User: How can a nanobody grip a surface where hydrophobic side chains lie among charges and exposed backbone groups? The target is the sulfate transporter/antisigma-factor antagonist STAS from Spirochaeta thermophila.

Target sequence: METLEIIHYLKDGDKLIFFLPRHLRAVGAYSLFTHAEKLIQEHNPSAILLDLSGTEYIDSTTIGTFLKLRACMLGRQGAFLLANIHPKVARILSDMHLYDYFSRFSDEALSRVREKVLDSVPVIDKRFLAPWYLKETHECLVKAAPALKESFLPLLRALEAKIALSCNQRAGV

Starting nanobody: QVQLQESGGGLVQPGGSLRLSCAASGSVSSIASTGWYRQPPGKQREWVATITARGYTLYADSVKGRFAISRDNAKNTVYLQMNDLKPEDTAVYYCNADMRFGSSWGQGTQVTVSS

Structure prediction before any mutation:
Amino acid sequence: METLEIIHYLKDGDKLIFFLPRHLRAVGAYSLFTHAEKLIQEHNPSAILLDLSGTEYIDSTTIGTFLKLRACMLGRQGAFLLANIHPKVARILSDMHLYDYFSRFSDEALSRVREKVLDSVPVIDKRFLAPWYLKETHECLVKAAPALKESFLPLLRALEAKIALSCNQRAGV
Amino acid sequence: QVQLQESGGGLVQPGGSLRLSCAASGSVSSIASTGWYRQPPGKQREWVATITARGYTLYADSVKGRFAISRDNAKNTVYLQMNDLKPEDTAVYYCNADMRFGSSWGQGTQVTVSS
């Protein structure tokens, strides 16, 4: 298993550009969301661009994270775009009925931006990845692509149970 | 629901100009941003330009200085003014409207730049 892959970013004028790693899964996706939300609050950018040129795999939590960030930006009347989607990731999005849901483009010039001095998204300790985040991202998936409901219902049920047990333990029941 | 209809494509010589239109209907007040994309023959669809509801404009490097995106809110129409057209601008041009929950695409309009 490789060590944690780092997400790099740059504020370029009134837009934020994130360069996603080869594999992006739940811990990385939560780290991205948490930091991007902070940057959105601080800078109120007009656009977020996610560069996927180096990305070969994303999981369902990551796609749900993209949907959450998209909703955040569009709720602020800004833009959210995916760039340079690798064919493997395009197939994942298509299989989930979400390929056309995202504004997409290809731009080889972003590779030259990646060569600049970039900031890094702080990695969140996996112990802080809460079941509610996994539930929210998958609820976003099912809302965006209702055909996925049956596929994700068992996971949503399991996450609901885990959240309920955590609340009962804290209340002393 | 938002429906989009592109128009204004055609055949033009290098150095010429075209203006594309994207007329929106339906729940148009929900549109957060509108973009133009193009698909050259045998290539992936690529982003060209975006205008947000706040009026912020974004352009791909390949079209900066030659293309201009604008919006007429009274007509619910977004325009792409394309100047100094080159053969590599030949593509099917699509408009896209993003809403907080969902997006819509037009059917596309062909632009051909050839002598």

Reply: It needs to cover the nonpolar patches while giving buried polar groups a partner. Every structure and binding verdict here comes from computation, with no experiment behind it. Numbering runs sequentially along each chain, without an antibody scheme. Each round makes replacements in the incumbent, the best binder so far.

User: What does T50A+R54N do in CDR2?

Reply: Computed binding goes down. Binder R54 hydrogen-bonds to the backbone of target P45 and R76, whereas the shorter asparagine only grazes R76 and Q77. Alanine also loses threonine's faint contact with target A79 and L81, so either replacement could be responsible.

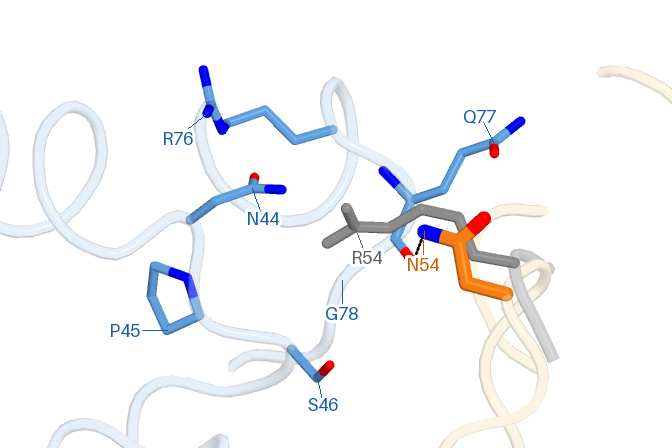
R54N is shown near target P45, R76 and Q77, with the old side chain gray, the new orange and target residues blue. The close-ups each come from a single predicted structure, whose polar contacts are dashed; some don't hold up in repeat predictions, and the text doesn't count them.

User: And R54G+N96F?

Reply: This is predicted to be neutral, so the starting design stays. Glycine gives up arginine's hydrogen bonds. In CDR3, phenylalanine trades a hydrogen bond to target S103 for packing against target F102 and S103, which may compensate.

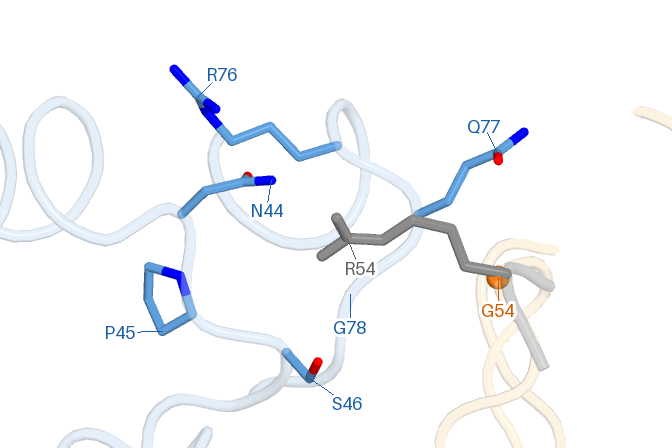
R54G appears beside target P45, R76 and Q77.

User: What about Y56N+D98E?

Reply: The pair is predicted to be deleterious. Binder E98 keeps aspartate's contacts, including the salt bridge to target R70. In CDR2, N56 hydrogen-bonds to target D14 where tyrosine packs against it, perhaps a poor exchange for a broad ring.

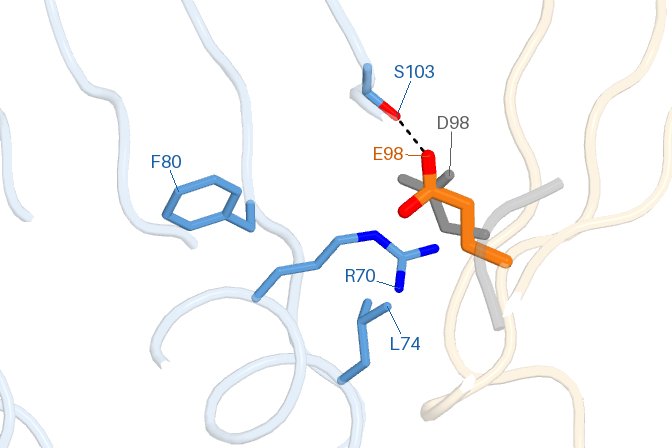
D98E is drawn with target R70, L74 and S103.

User: How does M99F+F101Y fare in CDR3?

Reply: Computed binding goes up, making this the incumbent. Binder Y101 lies against target A71 as well as K143, while position 99 keeps its backbone hydrogen bond to target R70. The wider packing may help, though neither replacement is tested alone.

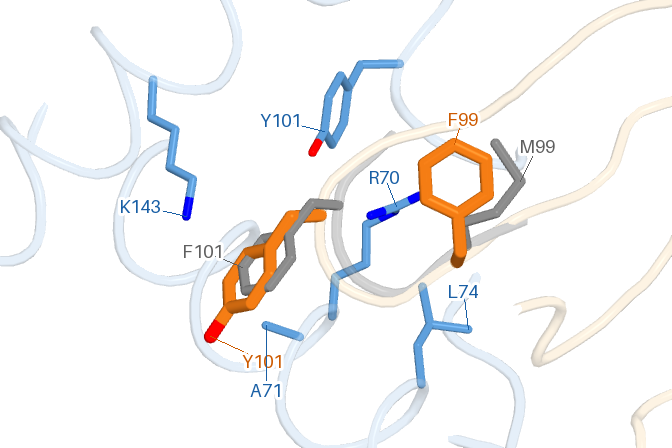
M99F+F101Y is shown with target R70, A71 and K143.

User: What happens with T52G+Y56T?

Reply: Computed binding goes down. Glycine loses threonine's packing against target G78 and A79. Binder T56 hydrogen-bonds to target S46, but tyrosine spans K15, S46 and A47, so CDR2 plausibly covers too little surface.

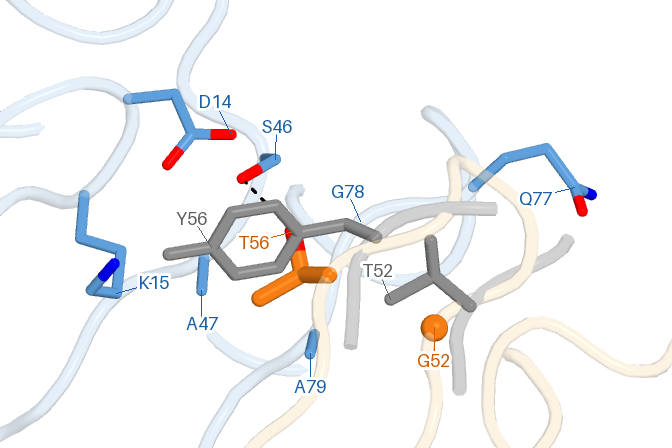
T52G+Y56T appears with target K15, S46, A47, G78 and A79.

User: And R100S+Y101F?

Reply: This is predicted to be strongly deleterious. Serine loses arginine's packing against target A71 and G75, along with a backbone hydrogen bond to R70. Phenylalanine keeps target K143 but releases A71. Together they seem to loosen CDR3's hold on that helix.

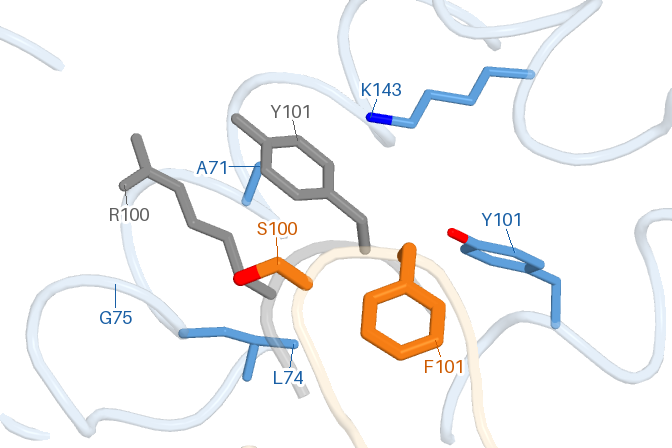
R100S+Y101F is drawn near target A71, G75 and K143.

User: What does A32Y+R54E give?

Reply: Computed binding goes down steeply. In the incumbent, CDR1's A32 rests against target L74, and binder R54 bonds to target backbone. Tyrosine might crowd the site, and glutamate cannot donate hydrogen bonds to carbonyls, but without a reliably modelled complex these remain guesses.

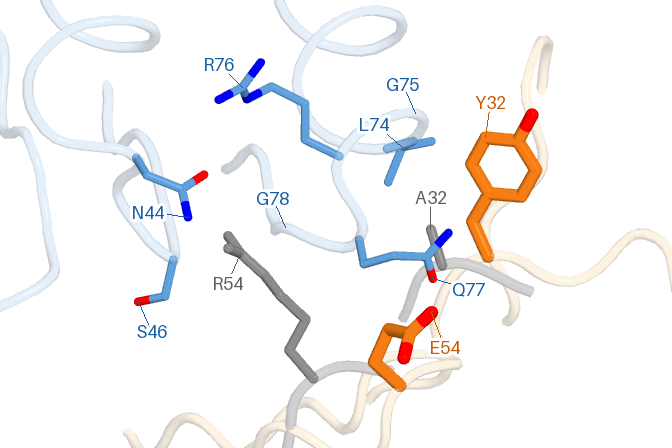
A32Y+R54E is shown with target L74, R76 and Q77.

User: How about L58R+R100S?

Reply: The combination is predicted to be severely deleterious. CDR2's L58 lightly brushes target K15, A47, L49 and L81, a mostly nonpolar patch whose lysine might repel arginine. Binder R100 also loses the side chain that meets target A71 and G75. No dependable arrangement emerges, so the new contacts are unknown.

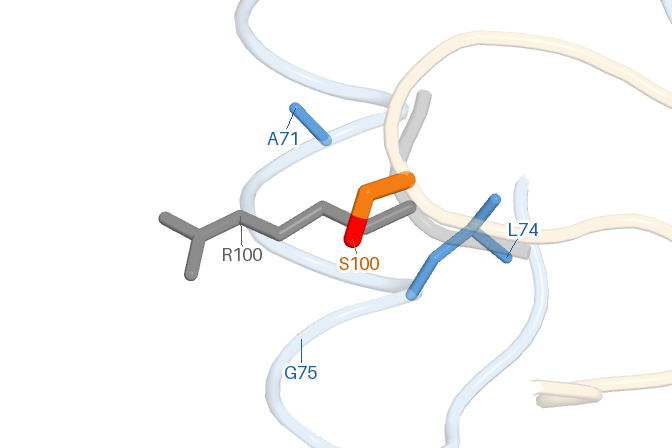
R100S appears beside target A71, L74 and G75.

User: And S33V+Y56T+D98G?

Reply: Computed binding is essentially unchanged, and the incumbent stays. Glycine drops the salt bridge to target R70, and threonine loses target K15 and A47. Meanwhile binder V33 settles against target L74, and binder L58 against target K15 and L81, possibly offsetting any cost.

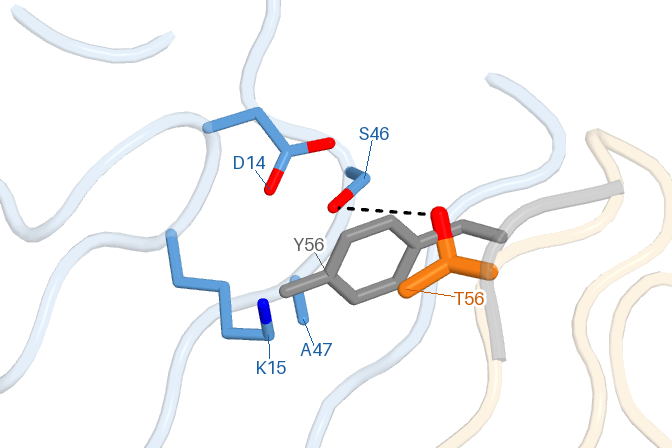
Y56T is drawn with target K15, S46 and A47.

User: What comes of A53G+Y101H?

Reply: Computed binding goes down sharply. In CDR2, G53 exchanges packing against target Q77 for a hydrogen bond between backbones. Histidine retains target K143 but loses A71, and binder Y37 loses its bond to the backbone of target R104. Both losses also accompany R100S+Y101F, suggesting they matter.

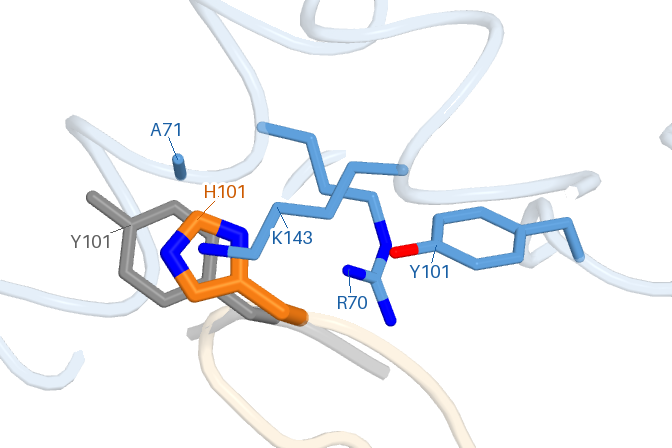
Binder Y101H is shown near target A71, Y101 and K143.

User: What about T52V+Y101S?

Reply: These are predicted to be highly deleterious. Valine preserves threonine's packing against target G78 and A79. Serine makes a backbone hydrogen bond to the target's own Y101 but abandons A71 and K143, and binder Y37 again loses its bond. The missing ring is the likelier cause.

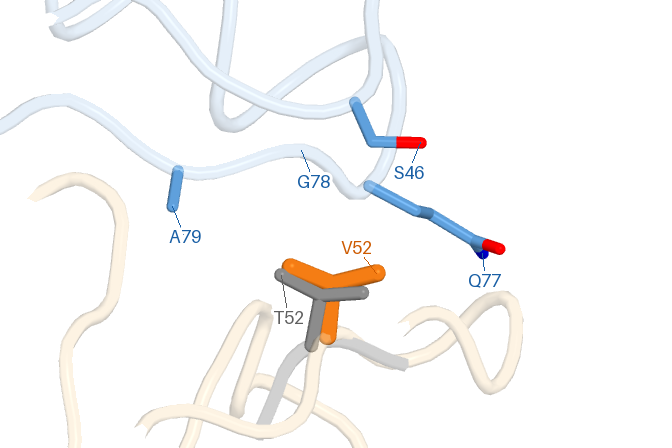
T52V appears beside target G78 and A79.

User: How does S33V+T57I+S103V do?

Reply: It is predicted to be beneficial, and all three join the incumbent. Both serines make only glancing contact, whereas binder V33 packs against target L74 and A79, and V103 in CDR3 against target Y101. Small hydrophobic groups plausibly suit those neighbours better. Binder position 57 has no stable target contact before or after.

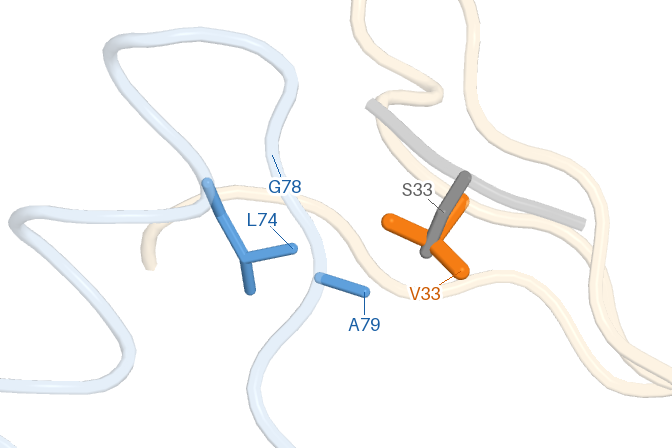
S33V is drawn with target L74, G78 and A79.

User: And Y56T+F99M?

Reply: Computed binding goes down. Threonine offers a hydrogen bond to target S46 in place of tyrosine's packing across D14, K15, S46 and A47. Methionine keeps the backbone bond to target R70, but nearby binder Y101 and G102 lose backbone bonds, so both loops may contribute.

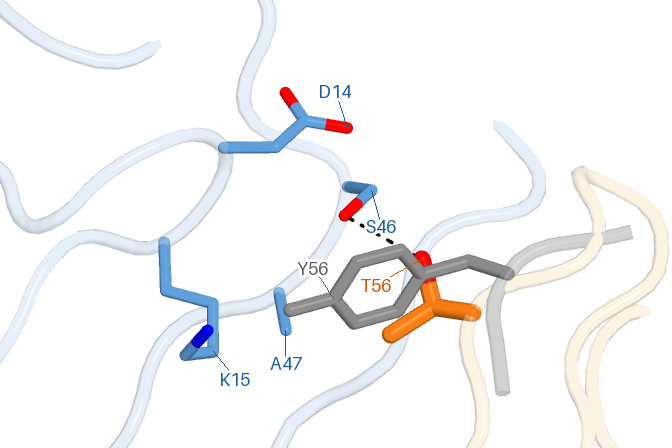
Y56T is shown with target D14, K15, S46 and A47.

User: What does T52G+D98G do?

Reply: Computed binding goes up, and this becomes the incumbent. Binder G52 loses target A79, while G98 surrenders the salt bridge to target R70 and the hydrogen bond to target S103. Elsewhere, binder A32, T50 and R54 gain contacts with target Q77, L81 and the N44 backbone, respectively. The local losses do not explain the improvement, though glycines may let the loops resettle.

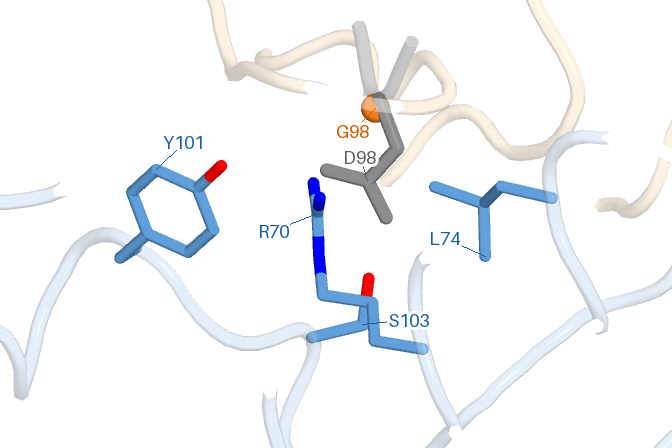
D98G appears near target R70, L74 and S103.

User: How about V33F+L58N?

Reply: The pair is predicted to be strongly deleterious. Phenylalanine extends beyond target A79 to L74 and S103, but asparagine loses leucine's contact with target F105. The salt bridge between binder R45 and target D100 also disappears. Added bulk may shift the binder, or the lost hydrophobic contact may dominate.

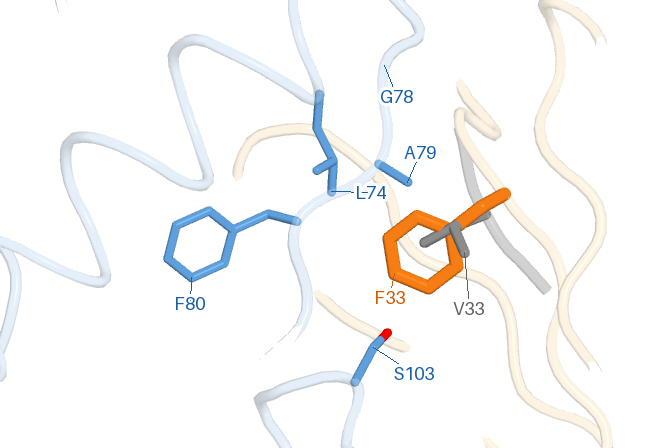
V33F is drawn with target L74, A79 and S103.

User: And F99M+R100F?

Reply: Computed binding goes down by a wide margin. Methionine preserves the backbone bond to target R70. Phenylalanine touches target A71 but misses G75, which arginine reaches, and binder Y101 loses target K143. A rigid ring may fit this helix less well than a long, flexible chain.

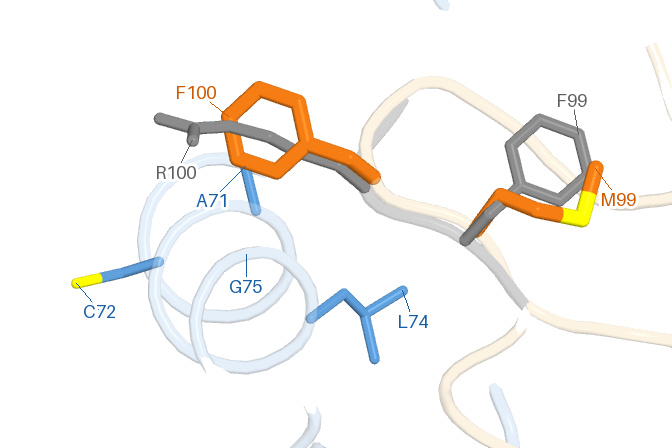
F99M+R100F is shown beside target A71, L74 and G75.

User: Which design comes out best, and what does this target want?

Reply: The best carries S33V+T52G+T57I+D98G+M99F+F101Y+S103V, with computed binding far above the start and a confidently predicted interface.

Final sequence: QVQLQESGGGLVQPGGSLRLSCAASGSVSSIAVTGWYRQPPGKQREWVATIGARGYILYADSVKGRFAISRDNAKNTVYLQMNDLKPEDTAVYYCNAGFRYGVSWGQGTQVTVSS

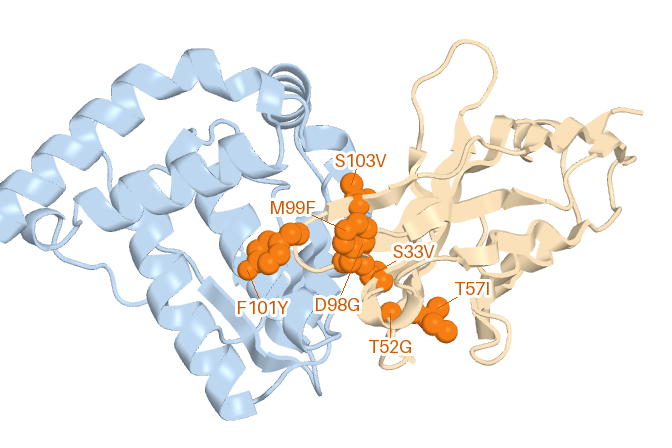
The whole final complex shows the target in pale blue, the binder in pale orange and side chains that differ from the start as orange spheres.

Because replacements always come in groups, individual preferences are inferences. In CDR3, the predictions favor arginine at 100 against target A71 and G75, tyrosine at 101 against target A71 and K143, and backbone hydrogen bonds from F99 and G102 to target R70. Valines at binder 33 and 103 suit target A79 and Y101.

In CDR2, they favor a long hydrogen-bond donor at 54 for the target's loop backbone, an aromatic ring at 56 over target K15, A47 and L49, and leucine at 58 against target F105. From the framework, Y37 and W47 bond to the backbone of target R104, while R45 and W105 engage target D100. Binder positions 52 and 98 accept glycine together, so the salt bridge to target R70 appears dispensable.

The predictions argue against replacing binder R100 or Y101, shrinking Y56 or making position 58 polar and, less certainly, against bulky rings at 32 or 33 and a negative charge at 54.